Q: The target is a bacterial ABC transporter Uup C-terminal domain-containing protein: MERRTLEQLEAALDAVSRDLAPRVEELAQKSTEGALTPEEQREYAEIVRLNDRLSLLKLEAEEFWTMRAAS

The starting binder is a nanobody, numbered sequentially along its chain: EVQLVESGGGVVQPGGSLRLSCAASGFTFRYYTMYWYRQAAGIERELIASITPLGITYYVKSVKGRFTISRDNSENTMYLQMNSLRAEDTGLYYCAKPVRPRLFSLIPSDSDYLYWGQGTLVTVSS

Computed backbone of the complex, before any changes:
């Protein structure tokens, strides 16, 4: 039951990642070329912050379920 | 063109320390999560540490507390400080960059493509 919740969270995060990936790739390429506008810099910073928070949340959730499954 | 160049490997006694560096070029380093992997002879490469653009870190259990990943975004360089080294830490150490953004994960999936450096050899022996 609760393992299904983790799988649903992972699927939702993967879907958001797929939706964002082309834009992130574009921003990274523009940054390499020196073409990133100030507005695009802010956009990427927001994506980076979200990535940090959700990556940690996902990792902590996975560790919780691994520990519970082992017990 | 993405380039990753590892350095700092060498021969060290058990209990010793080494500091590895990964010099990055050809992409906007500060915007990417970066990884350290290692490979012992006859074994697949294994992830050992990750660091996000803002400095959130992840370590596998076997190195946590002994290794510290860090980055200097102004120098486009990632580091791995390795303390309390053991014989089982012997191997070829690689830095890696994801080819495509994979958000919301500190651990790459098995199907993610990565750019790799050439590796730097760490040998822990008495």
């Amino acid at each position: 039951m609760e393992r299904r919740t983790l799988e649903q969270l992972e699927a939702a995060l993967d879907a958001v990642s797929r939706d964002l990936a082309p834009r992130v790739e574009e921003l990274a390429q523009k940054s390499t070329e020196g073409a990133l506008t100030p507005e695009e810099q802010r956009e990427y910073a927001e994506i980076v912050r979200l990535n940090d928070r959700l990556s940690l949340l996902k990792l902590e959730a996975e560790e919780f379920w691994t520990m519970r499954a082992a017990s | 063109e993405v380039q990753l160049v590892e350095s700092g490997g060498g021969v060290v006694q058990p209990g010793g320390s080494l500091r590895l560096s990964c010099a990055a070029s050809g992409f906007t380093f500060r915007y990417y999560t970066m990884y350290w992997y290692r490979q012992a002879a006859g074994i697949e490469r294994e992830l050992i540490a990750s660091i996000t653009p803002l400095g959130i870190t992840y370590y596998v259990k076997s190195v946590k507390g002994r290794f510290t990943i860090s980055r200097d975004n102004s120098e486009n360089t990632m580091y791995l400080q390795m303390n309390s080294l053991r014989a089982e830490d012997t191997g070829l150490y690689y830095c890696a960059k994801p080819v495509r953004p994979r958000l919301f994960s500190l651990i790459p999936s098995d199907s993610d493509y990565l750019y790799w450096g050439q590796g730097t050899l760490v040998t822990v022996s008495s």

A: Every structure and binding outcome here comes from computation, not experiment.

Q: Should I expect T33->L, in the binder's CDR1, to boost binding?

A: No, expect about the same. The threonine only grazes target N51, and the leucine finds no lasting contact, so there seems little to lose and nothing gained. T33 stays.

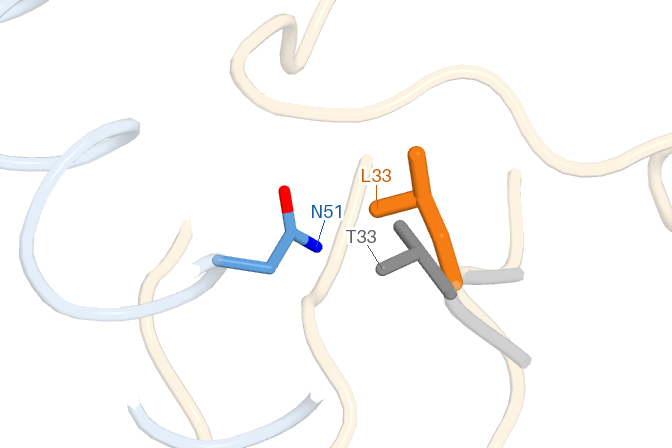
T33->L beside target N51, with the old side chain gray, the new one orange and the target blue. Throughout, dashed lines are the polar contacts of just the one model drawn; only those that persist from model to model count as bonds in the text.

Q: Is L106->I, in CDR3, something I'd regret ordering?

A: No, predicted binding improves, making this the best design so far. Both side chains rest against target L59. Isoleucine branches closer to the backbone and may fit differently, but the contacts don't explain the gain.

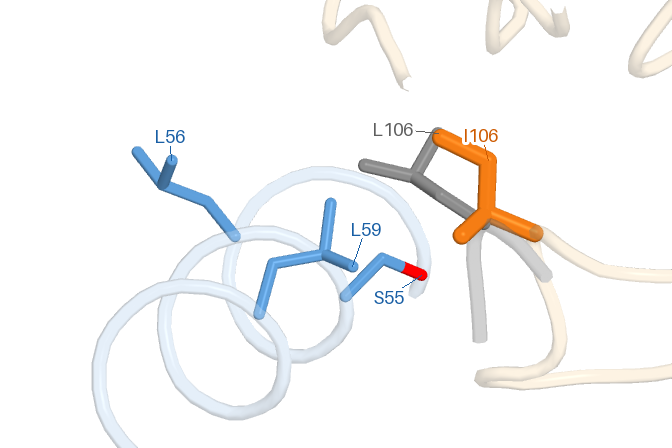
L106->I with target S55, L56 and L59.

Q: Up, down or flat: binding after F104->S/S105->T in CDR3?

A: Far down in the prediction, so both are dropped. Binder F104 nestles among target L13, V16, S17, L50, N51 and L54, and makes backbone hydrogen bonds to N51 and K58, while binder S105 just brushes N51. The mutant cannot be placed reliably. Taking a large ring out of a mostly hydrophobic patch is the likelier cause, though this trial doesn't separate the mutations.

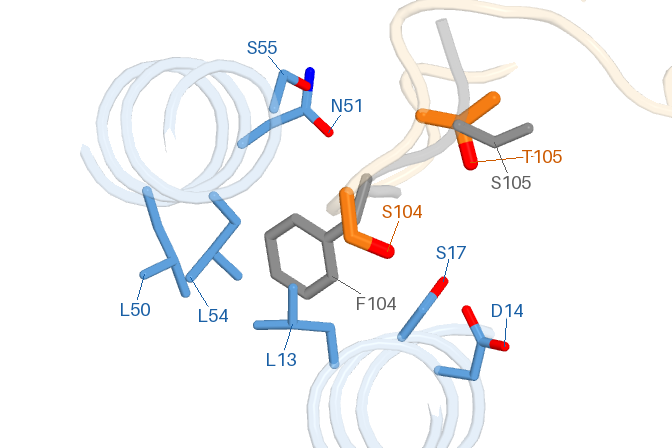
F104->S/S105->T with target residues including L13, S17, L50, N51 and L54.

Q: Will T28->S, in CDR1, let the binder engage the target more strongly?

A: Yes, more strongly as modelled, and it is carried forward. Threonine hydrogen-bonds to target S31, including its backbone. Serine keeps a hydrogen bond and also packs against S31, perhaps settling more easily without the methyl group. Elsewhere, binder R100 loses its packing against target E25.

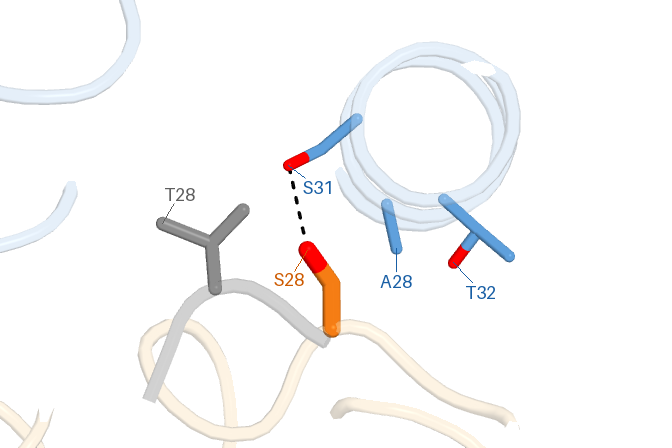
T28->S with target A28, S31 and T32.

Q: Is a boost likely from R100->H/I106->L, both in CDR3?

A: No, expect a decline, so R100 and I106 stay. In the best design so far, R100 forms a salt bridge with target E25; the mostly neutral histidine offers a hydrogen bond and packing instead. Leucine at 106 touches target S55 as well as L59, but undoes an earlier improvement. Binder R102 also gains a salt bridge with target D14, while binder L103 loses target V24. Either mutation could be responsible.

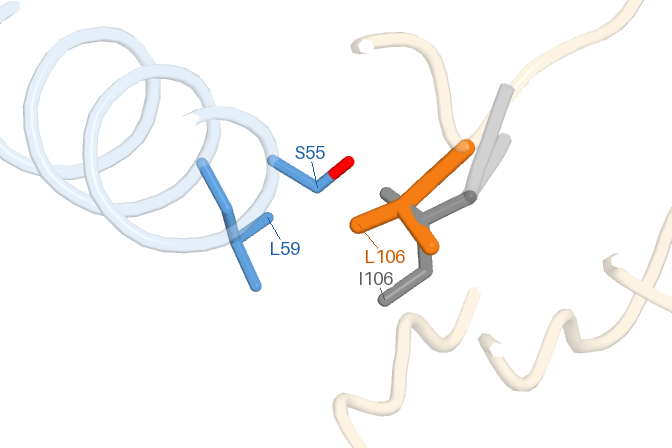
I106->L with target S55 and L59.

Q: Would I regret ordering F27->L/S28->D in CDR1?

A: Probably; predicted binding gets worse, and the pair is discarded. Position 27 skims target T32 either way, and aspartate keeps serine's hydrogen bond and packing with target S31. The added charge or a shift in loop shape might matter, but the contacts reveal no cause.

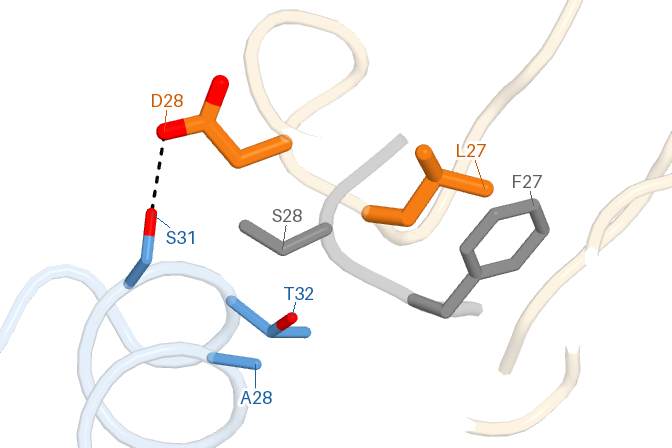
F27->L/S28->D with target A28, S31 and T32.

Q: Does binding go up, go down or stay flat with F104->V alone?

A: It is predicted to fall sharply, so F104 stays. With valine in this CDR3 position, no dependable binding arrangement emerges. Being hydrophobic is apparently not enough: valine is probably too short to span target L13, V16, L50 and L54 as the ring does. That also fits the earlier result with serine.

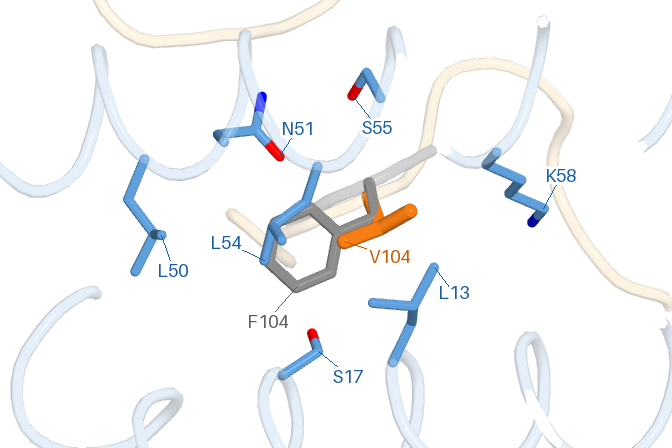
F104->V with target residues including L13, L50, N51 and L54.

Q: Will I56->M, in CDR2, tighten the binder's hold?

A: No, the computed hold is weaker, and I56 remains. Isoleucine lies against target D52 and L56; methionine keeps L56 but trades D52 for S55. A compact, branched side chain may suit this stretch of helix better than a long, flexible one.

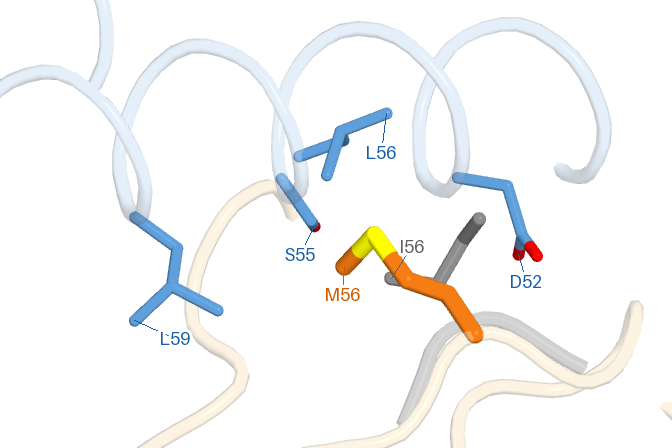
I56->M with target D52, S55, L56 and L59.

Q: Should I expect a gain from P53->L/I106->L, in CDR2 and CDR3?

A: No, expect a large decline; neither is kept. Binder P53 sits against target V48 and binder I106 against target L59, but the mutant has no trustworthy placement. Leucine at 106 is compatible with the starting interface, which casts suspicion on losing the small, rigid proline, although that change isn't tested alone.

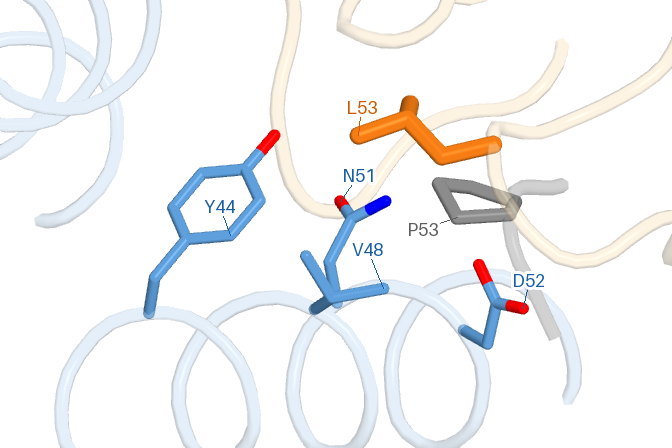
P53->L with target Y44, V48, N51 and D52.

Q: Is F27->Y/P98->L, in CDR1 and CDR3, an order I'd regret?

A: No, it improves modelled binding, and both join the best design so far. Tyrosine, like phenylalanine, hardly reaches target T32, and neither residue at 98 makes a consistent target contact. An indirect effect on the loops is possible, but the contacts neither explain the gain nor assign it to one mutation.

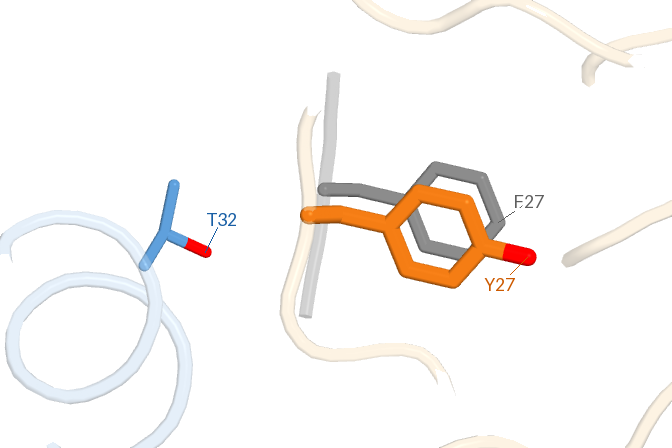
F27->Y with target T32.

Q: Up, down or flat after I56->V/I106->P, in CDR2 and CDR3?

A: Up, by prediction, and both are carried forward. Valine keeps the packing against target D52 and L56 with a smaller branched side chain. Proline keeps target L59, adds S55 and may stiffen CDR3. Binder F104 also picks up packing with target L50 and a backbone hydrogen bond to K58, though both appear in some earlier models too. The credit belongs to the pair.

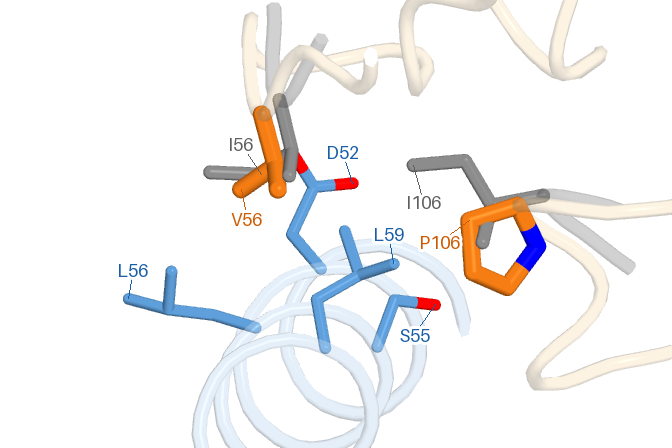
I56->V/I106->P with target D52, S55, L56 and L59.

Q: Will Y31->H/L103->H, in CDR1 and CDR3, make the binder engage more strongly?

A: No, far less strongly in the prediction, so both are rejected. Binder Y31 covers target S31, Y44 and V48. Binder L103 touches target S17, L20, V24, I47 and N51, with a backbone hydrogen bond to S17. The double mutant has no convincing bound position. Histidine is probably too polar for these largely hydrophobic surfaces, though either site could dominate the loss.

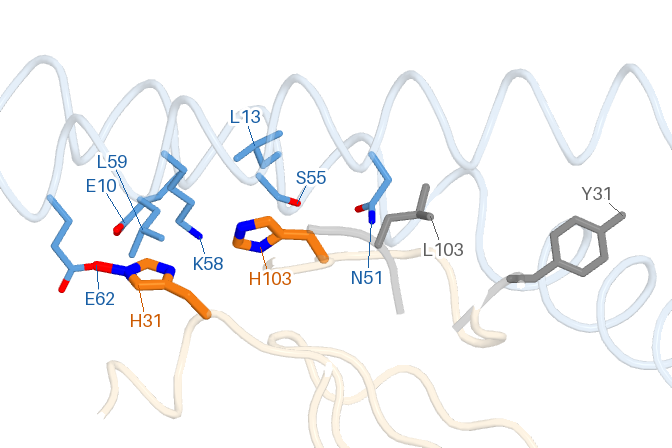
Y31->H/L103->H with target residues including L13, N51, S55, K58 and L59.

Q: Should I expect L103->I on its own to boost binding?

A: No, a decline is expected, and L103 stays. Isoleucine keeps the backbone hydrogen bond and the packing with target S17, L20 and N51, but loses V24 and I47. Its CDR3 neighbour F104 also loses target S17. Leucine branches farther from the backbone, which seems to give the reach this site needs.

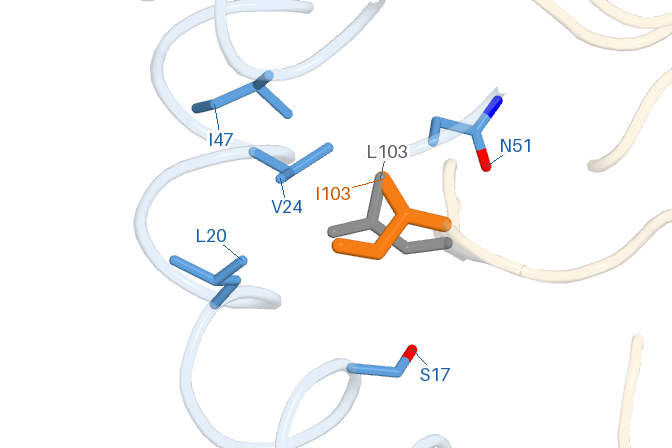
L103->I with target S17, L20, V24, I47 and N51.

Q: Would I regret I107->H, in CDR3, binding-wise?

A: Not really; predicted binding is about unchanged, and I107 is retained. Isoleucine makes only glancing contact with target E62, whereas histidine hydrogen-bonds to it. At the edge of an interface, such a bond may merely replace one with water.

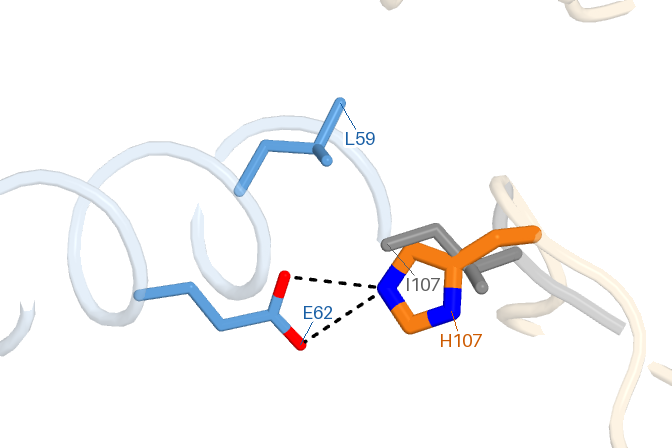
I107->H with target L59 and E62.

Q: Which way does binding go with Y31->L/P53->E, in CDR1 and CDR2: up, down or flat?

A: Down, as computed, so neither is adopted. Leucine keeps target Y44 but loses S31 and V48, which the broader tyrosine reaches. Glutamate preserves proline's contact with target V48 and adds a hydrogen bond to N51, but brings its negative charge close to target D52. Lost packing and repulsion could both contribute.

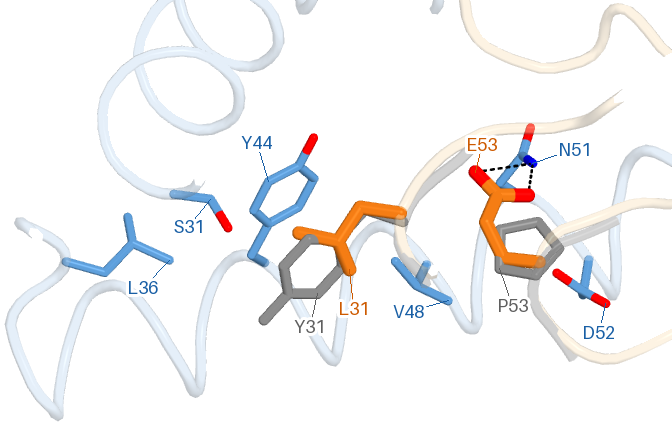
Y31->L/P53->E with target residues including S31, Y44, V48, N51 and D52.

Q: Will Y27->F/R102->S, in CDR1 and CDR3, strengthen engagement?

A: No, it is predicted to be much weaker, and both are dropped. Binder Y27 only grazes target T32, and binder R102 sits near the likewise positive target K58, so removing that charge might look helpful. Yet the mutant cannot be positioned with any certainty. These contacts don't explain the loss or show which mutation causes it.

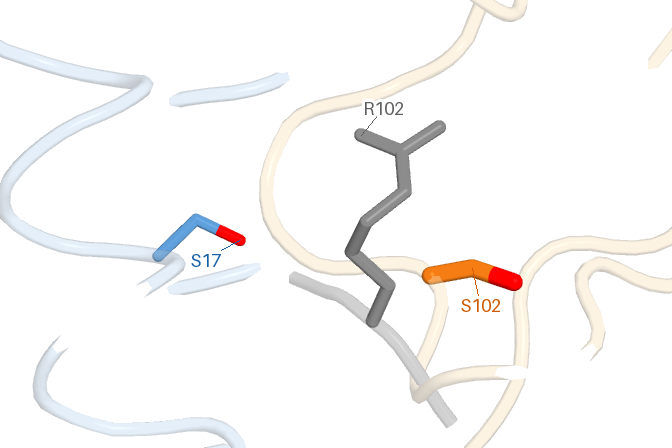
R102->S with target S17.

Q: Which design is best overall?

A: The one carrying F27->Y/T28->S/I56->V/P98->L/L106->P: EVQLVESGGGVVQPGGSLRLSCAASGYSFRYYTMYWYRQAAGIERELIASITPLGVTYYVKSVKGRFTISRDNSENTMYLQMNSLRAEDTGLYYCAKLVRPRLFSPIPSDSDYLYWGQGTLVTVSS

It is predicted to bind far better than the start, and its interface is modelled with confidence.

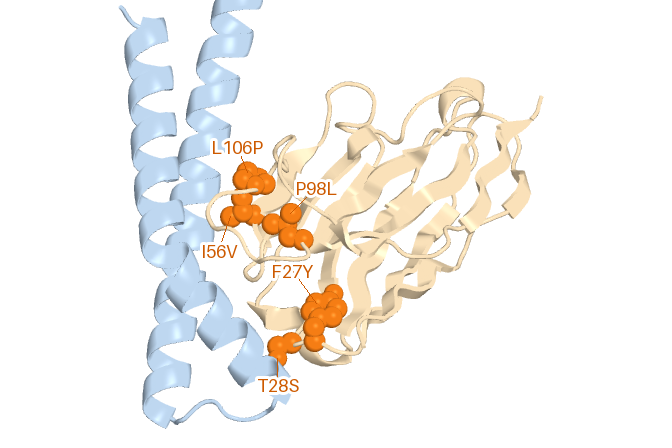
The final complex, with the target pale blue, the binder pale orange and side chains that differ from the start as orange spheres.

Q: What does this target want from a binder?

A: The predictions favor well-fitted hydrophobic side chains against its helices. In CDR3, that means the ring of F104 among target L13, V16, L50 and L54, and leucine at 103 reaching target L20, V24 and I47. Binder P101 and P106 flank them, against target V24 and L59 respectively.

In CDR1, they favor a small hydroxyl side chain at 28 for target S31, and tyrosine at 31 across target Y44 and V48. In CDR2, they favor P53 and L54 against target V48, a compact branched residue at 56, and hydrogen bonds to target D52 from T52 and the loop backbone. Binder Y58 adds packing with target L59, and framework K64 a salt bridge with target E63. Y27 and L98 are favored as a pair, for unclear reasons.

They argue against shrinking F104, reshaping L103 or putting methionine at 56. On evidence from paired mutations only, they also discourage acidic residues at 28 or 53 and replacing Y31, P53, R100 or R102. An extra hydrogen bond at the edge, as at 107, brings no clear predicted gain.